Scientist: The target is a Streptomyces tyrosine-type recombinase/integrase, possibly just one domain of it: MRGRAQDPDSAVRVEAAPATPDTLRGMLATLDRDTLAEKRDAALLLLGYACAARVSELAALDRDDAVETEDGLLVSVYRRKLKRHDEVAVSCGSHPATCPVRAVRALLAALDAEGRTAGMLFTTASGSRLDEPAVWGLLRSLARRAGLS

The starting design is a 94-residue minibinder: MKNKFTREELLFIVFQVILYAVEDPDELKEFQEEVDKYVTEEDMAELLEKYFDRIEEITEEDEDDDDKYEKYEDVAQEMIDELKELIEEKKKEQ

A model of the two together, with the target as the first chain:
Amino acid sequence: MRGRAQDPDSAVRVEAAPATPDTLRGMLATLDRDTLAEKRDAALLLLGYACAARVSELAALDRDDAVETEDGLLVSVYRRKLKRHDEVAVSCGSHPATCPVRAVRALLAALDAEGRTAGMLFTTASGSRLDEPAVWGLLRSLARRAGLS
Amino acid sequence: MKNKFTREELLFIVFQVILYAVEDPDELKEFQEEVDKYVTEEDMAELLEKYFDRIEEITEEDEDDDDKYEKYEDVAQEMIDELKELIEEKKKEQ
């Protein structure tokens, strides 16, 4: 058996994530990233974009699903509706505001500082798995910063 | 101070919304390209405001989170369907 442990013929899919467009720098630079929740929000937006991952798929990620590589991250995403594991190669971005790798590293460091060194990558403030109402609130806030009412 | 949004900023927000309902990342990429090609900034902003209002209503309901998840996905699918209608309409104008 070669490749991933489950099914080497169908389980080995490695995709290169698209670069986050530099044109998003202005909007993403308005995000505060001081608290754990703020770092989580930035990582969620940027990693979701890079992986083309549904919120439910992001919420299912554990820390160990995002593995550091020489060039950035390798993220193991379970595509729930396709019932398929994909590995997504996410490269370091050139600018801090648009870089998914820096955003995930900042989140991991904040989790470490709170003693949460294992388990879920994306959590609520209480440590539960992230839910969709919180993500909608984030998107609404982002739209308001961009000038929508 | 509010920043004026650019076309790419609106597309990023639209992308985040449609992630709730699109099944396949390849289909998502193709759809995003069609939205970029055919849908105006004004239409995107109008749709986002409309569907965020509906999401707020669902969020405020006194219901279990599992029931709300299906409603959020339904809202995202409705936005996708409306975007598809706009794209088809714009294609006919060409």

Where do they meet?

Colleague: On a mostly helical target surface, with hydrophobic residues such as M27, Y49 and W136 and basic ones such as R54 and R140. The binder's first helix lies across it, joined by the other three. All structures and effects here are computed, and none is confirmed by experiment.

Scientist: What's E8A, in the binder's first helix, likely to do to binding?

Colleague: Likely diminish it sharply, as the prediction no longer settles on a reliable complex. E8 rests against target T23, which alanine may be too short to reach, though that hardly explains so large a loss.

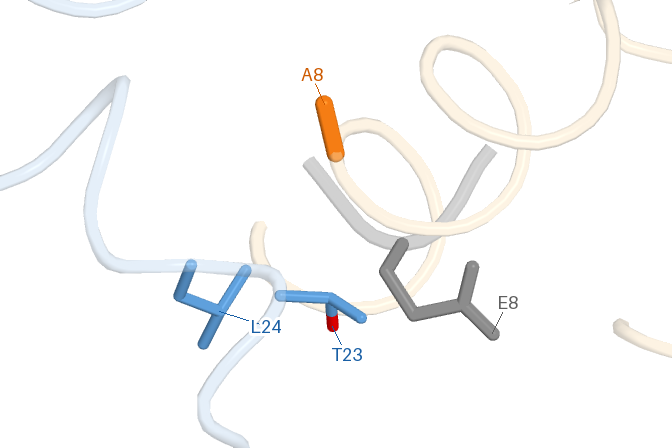
E8A overlaid on the earlier pose near target T23 and L24, with the old side chain gray, the new one orange and target residues blue. Dashes in these pictures mark polar contacts in a single prediction; the text goes by what most predictions agree on, which may be fewer bonds.

Scientist: In what direction, if any, would F15I, in the same helix, move binding?

Colleague: Upward, by prediction. F15 touches target Y49 and A52, while isoleucine keeps only Y49. Elsewhere, binder Y20 gains a hydrogen bond to the target's E132 backbone, and binder F5 reaches target M27 and R145. Perhaps the smaller side chain lets the helix settle better. F15I joins the parent sequence.

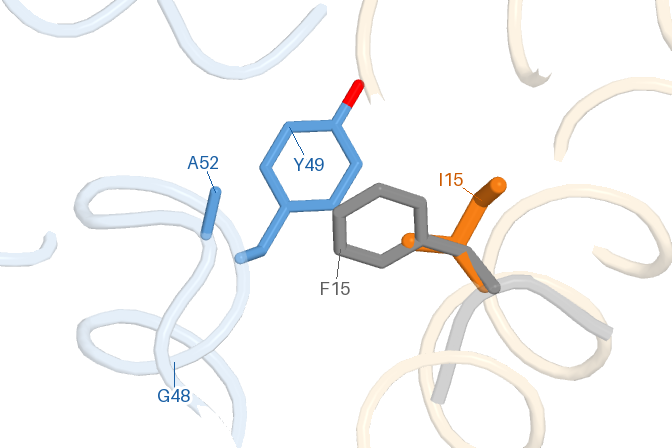
F15I beside target G48, Y49 and A52.

Scientist: Is binding enhanced by F52Y, in the third helix?

Colleague: No, it's predicted to fall steeply, with no dependable placement of the binder. F52 nestles among target W136, L139, R140 and A143, where an added hydroxyl may find neither room nor a partner.

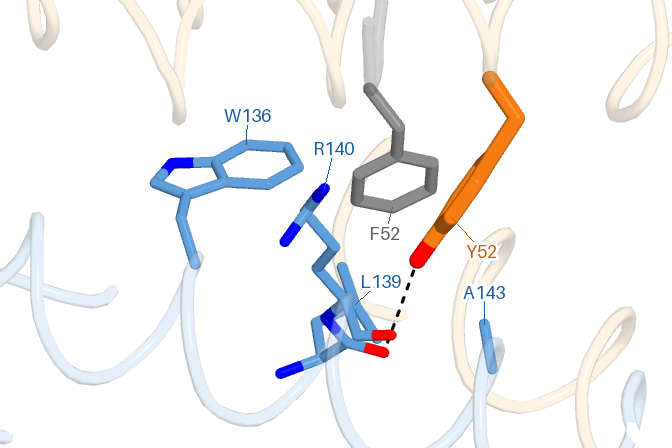
F52Y among target W136, L139, R140 and A143.

Scientist: What's Q16I, in the first helix, likely to do?

Colleague: Likely weaken predicted binding a great deal. Both side chains touch target L45 and L139, but only glutamine hydrogen-bonds to the L45 backbone. That polar anchor seems to matter more than extra hydrophobicity.

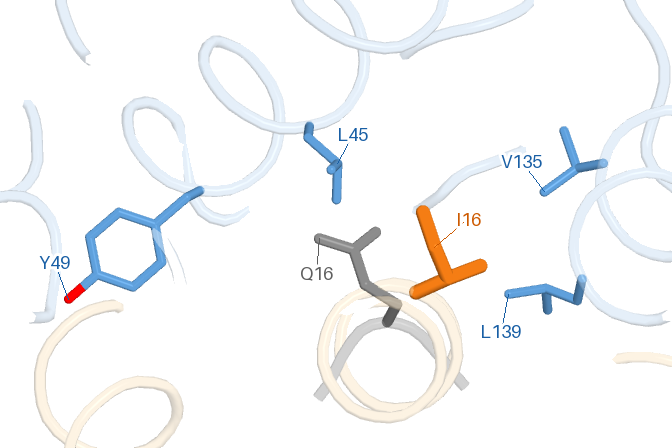
Q16I with target L45, Y49, V135 and L139.

Scientist: Which way, if any, would F5Y, in the opening loop, move binding?

Colleague: Downward, in the model. F5 lies against target M27, R145 and A146, whereas tyrosine meets G26 instead. The binder shifts, and its E9 loses a hydrogen bond to the M27 backbone. This spot may prefer a wholly nonpolar ring.

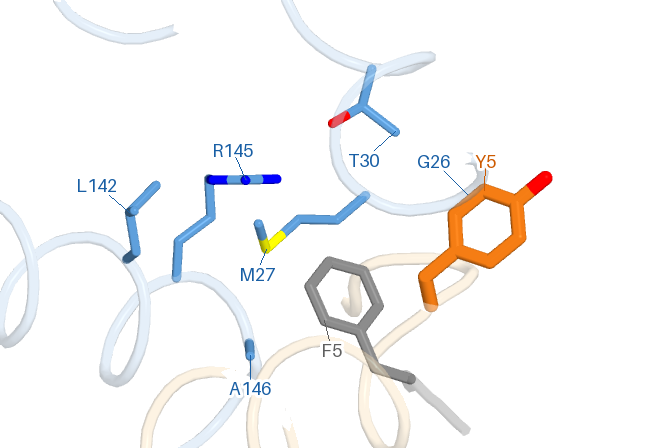
F5Y near target G26, M27, T30, L142, R145 and A146.

Scientist: Does E27R, in the second helix, enhance binding?

Colleague: No, expected binding drops a long way. Neither residue makes lasting contact with the target, yet the binder moves and its E9 again loses the bond to M27. Added positive charge may suit this arginine-rich target poorly, but the contacts don't establish a cause.

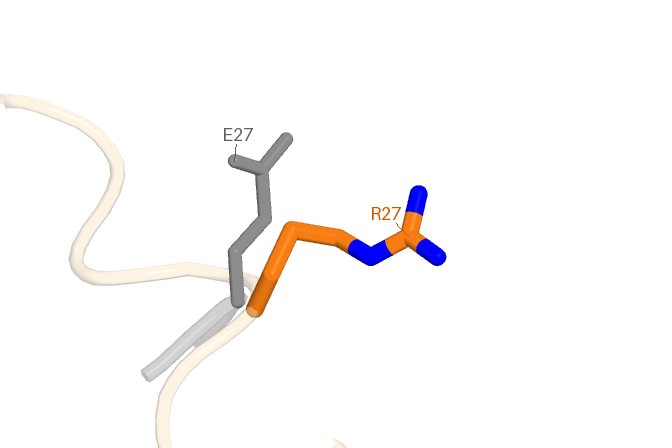
E27R with the old binder overlaid on the new pose and no target residue close enough to draw.

Scientist: What's the likely effect of E56V, in the third helix?

Colleague: A large predicted loss, leaving the binder's position uncertain. E56 forms salt bridges with target R140 and R144. Valine can't, so those arginines presumably go without their acidic partner.

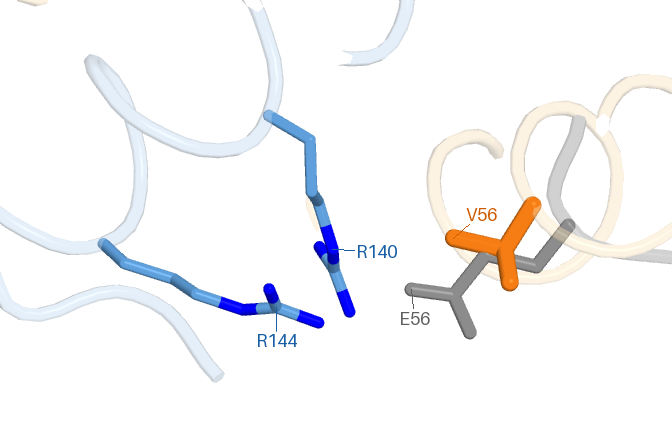
E56V overlaid on the earlier pose beside target R140 and R144.

Scientist: In what direction would K29Y, in the second helix, move binding?

Colleague: Upward, as computed. K29 has no persistent target contact. Tyrosine fits against target P18, Y49 and A52 and hydrogen-bonds to the backbone of Y49 and A50, while binder Q32 also reaches Y49. A ring with a polar tip seems to suit this patch. The parent sequence now carries F15I/K29Y.

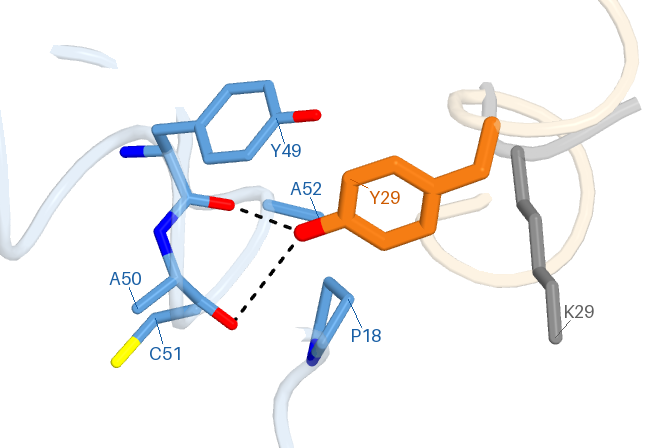
K29Y with target P18, Y49, A50, C51 and A52.

Scientist: Is binding enhanced by Y72L, in the fourth helix?

Colleague: No, it's greatly diminished in the prediction. Y72 covers target E132, P133 and W136, but leucine only grazes E132, and the binder shifts. The broad ring is probably needed to span that surface.

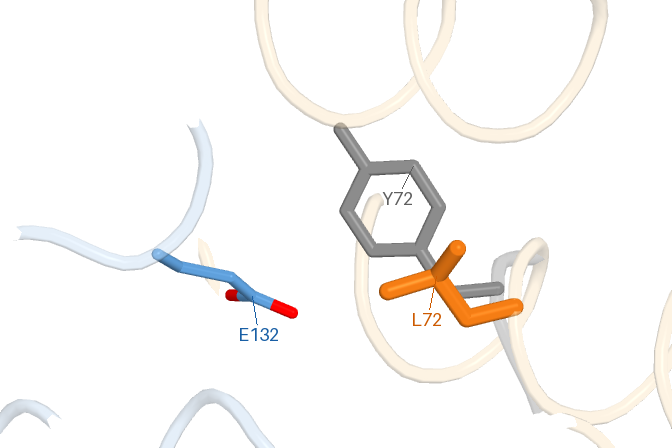
Y72L near target E132, with the old binder overlaid on the new pose.

Scientist: What's L19F, in the first helix, likely to do?

Colleague: Likely reduce it severely, by the model. L19 sits against target G48 and A52, and its backbone hydrogen-bonds to that of V55. Phenylalanine adds contact with Y49, but the V55 bond goes, as does binder Q16's bond to L45. The ring may wedge the helix away.

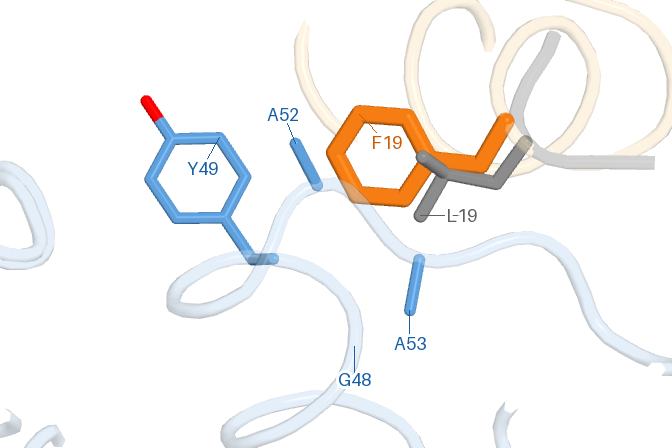
L19F beside target G48, Y49, A52 and A53.

Scientist: Where would Q32A, in the second helix, take binding?

Colleague: Downward, by prediction. Q32 leans on target Y49 and hydrogen-bonds to it, while alanine loses touch with the target. Glutamine's reach and amide both look useful here.

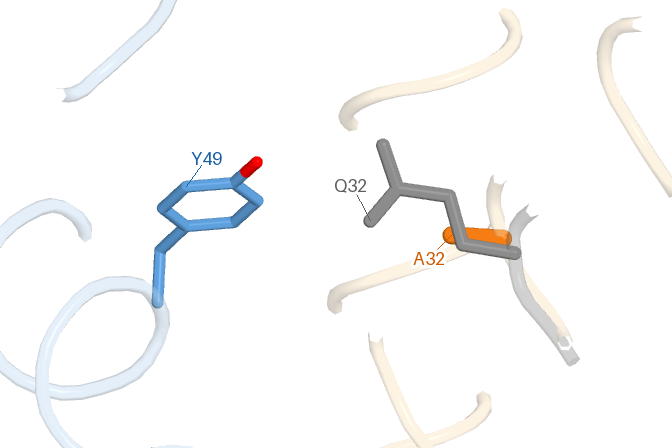
Q32A near target Y49.

Scientist: Does V17S, in the first helix, improve binding?

Colleague: No, predicted binding is much weaker, and no trustworthy arrangement emerges. V17 presses against target W136. Small, polar serine is probably a poor partner for that ring.

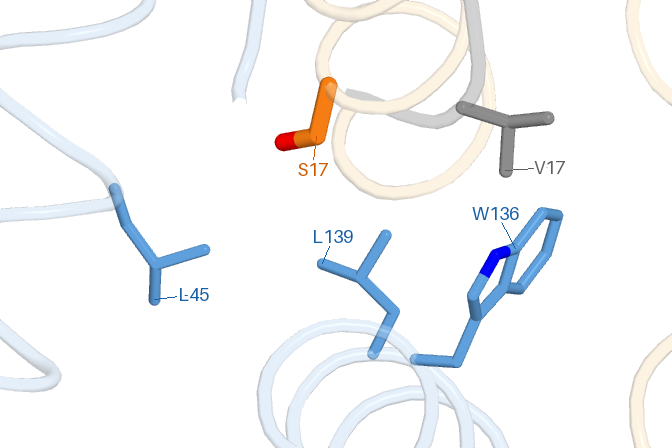
V17S overlaid on the earlier pose with target L45, W136 and L139.

Scientist: What's F5E likely to do in the opening loop?

Colleague: Likely cut modelled binding heavily. In the current parent sequence, F5 touches target A146, whereas glutamate holds on to nothing. The binder shifts and loses hydrogen bonds to target M27, L45 and V55. Together with F5Y, this suggests that polarity is unwelcome here.

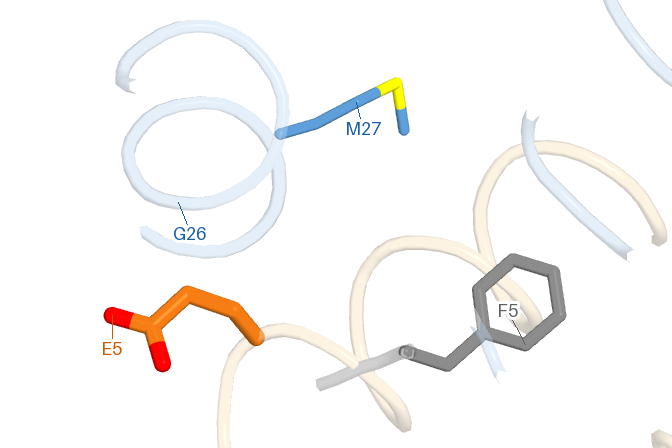
F5E near target G26 and M27, with the old binder overlaid on the new pose.

Scientist: Which way would N3I, in that same loop, move binding?

Colleague: Far downward, as computed. N3 only brushes target R145, A146 and G147, and isoleucine just G147. Binder E9 loses its bond to M27, and binder F12 parts from Y49. Such faint contacts at position 3 don't account for the size of the effect.

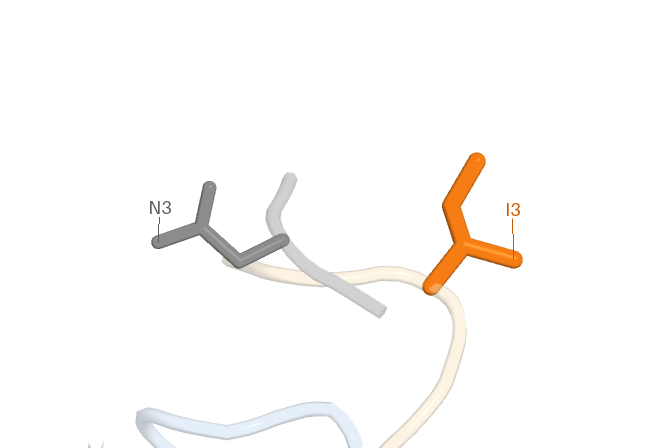
N3I with the old binder overlaid on the new pose and no target residue close enough to draw.

Scientist: Is binding enhanced by I13L, in the first helix?

Colleague: No, it's predicted to diminish. Leucine keeps isoleucine's contacts with target M27 and L142 and adds A143. However, binder L19 loses its bond to V55, and binder Y20 its bonds to the E132 and W136 backbones. The different branching may nudge the helix out of place.

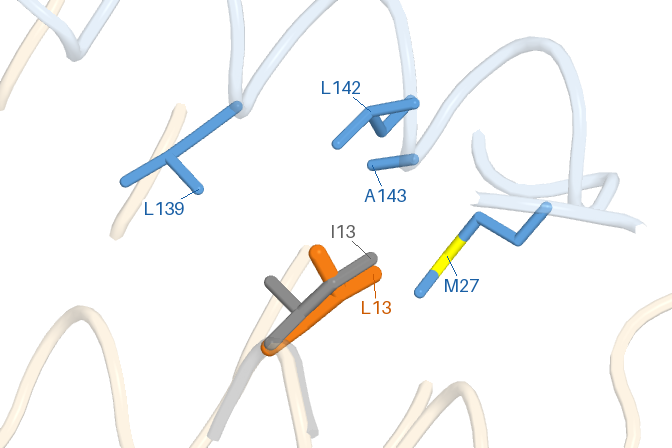
I13L among target M27, L139, L142 and A143.

Scientist: Which design comes out best overall?

Colleague: The F15I/K29Y variant, with a confidently modelled interface and far better predicted binding than the start: MKNKFTREELLFIVIQVILYAVEDPDELYEFQEEVDKYVTEEDMAELLEKYFDRIEEITEEDEDDDDKYEKYEDVAQEMIDELKELIEEKKKEQ

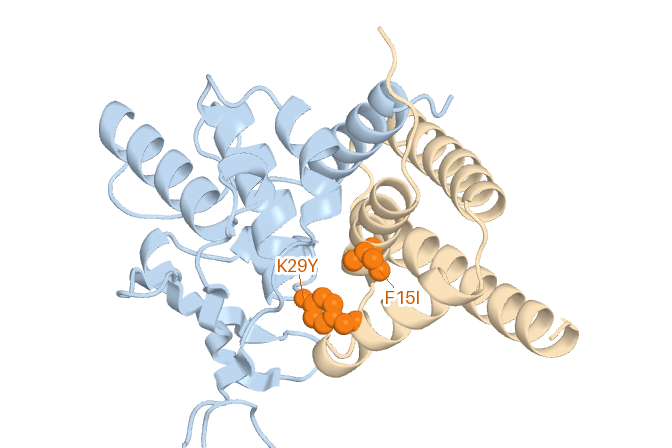
The final complex, with the target pale blue, the binder pale orange and the changed side chains, I15 and Y29, as orange spheres.

Scientist: So what does this target want from a binder?

Colleague: The predictions favor a closely fitted first helix, with binder I13 against target M27 and L142, V17 against W136, L19 against A52, and Q16 bonding to the L45 backbone. F12 and Y20 also make broad contact, though neither is varied here. Around target Y49, they favor compact I15, aromatic Y29 and hydrogen-bonding Q32. Around target W136, they favor the rings of F52 and Y72, with acidic E56 facing R140 and R144 and nonpolar F5 farther along by A146.

They argue against polar replacements at binder positions 5, 17 and 52, extra bulk at 19, and smaller side chains at 32 and 72. They also favor keeping N3, E8 and E27 for less clear reasons, and avoiding added contact that costs hydrogen bonds to the target's backbone.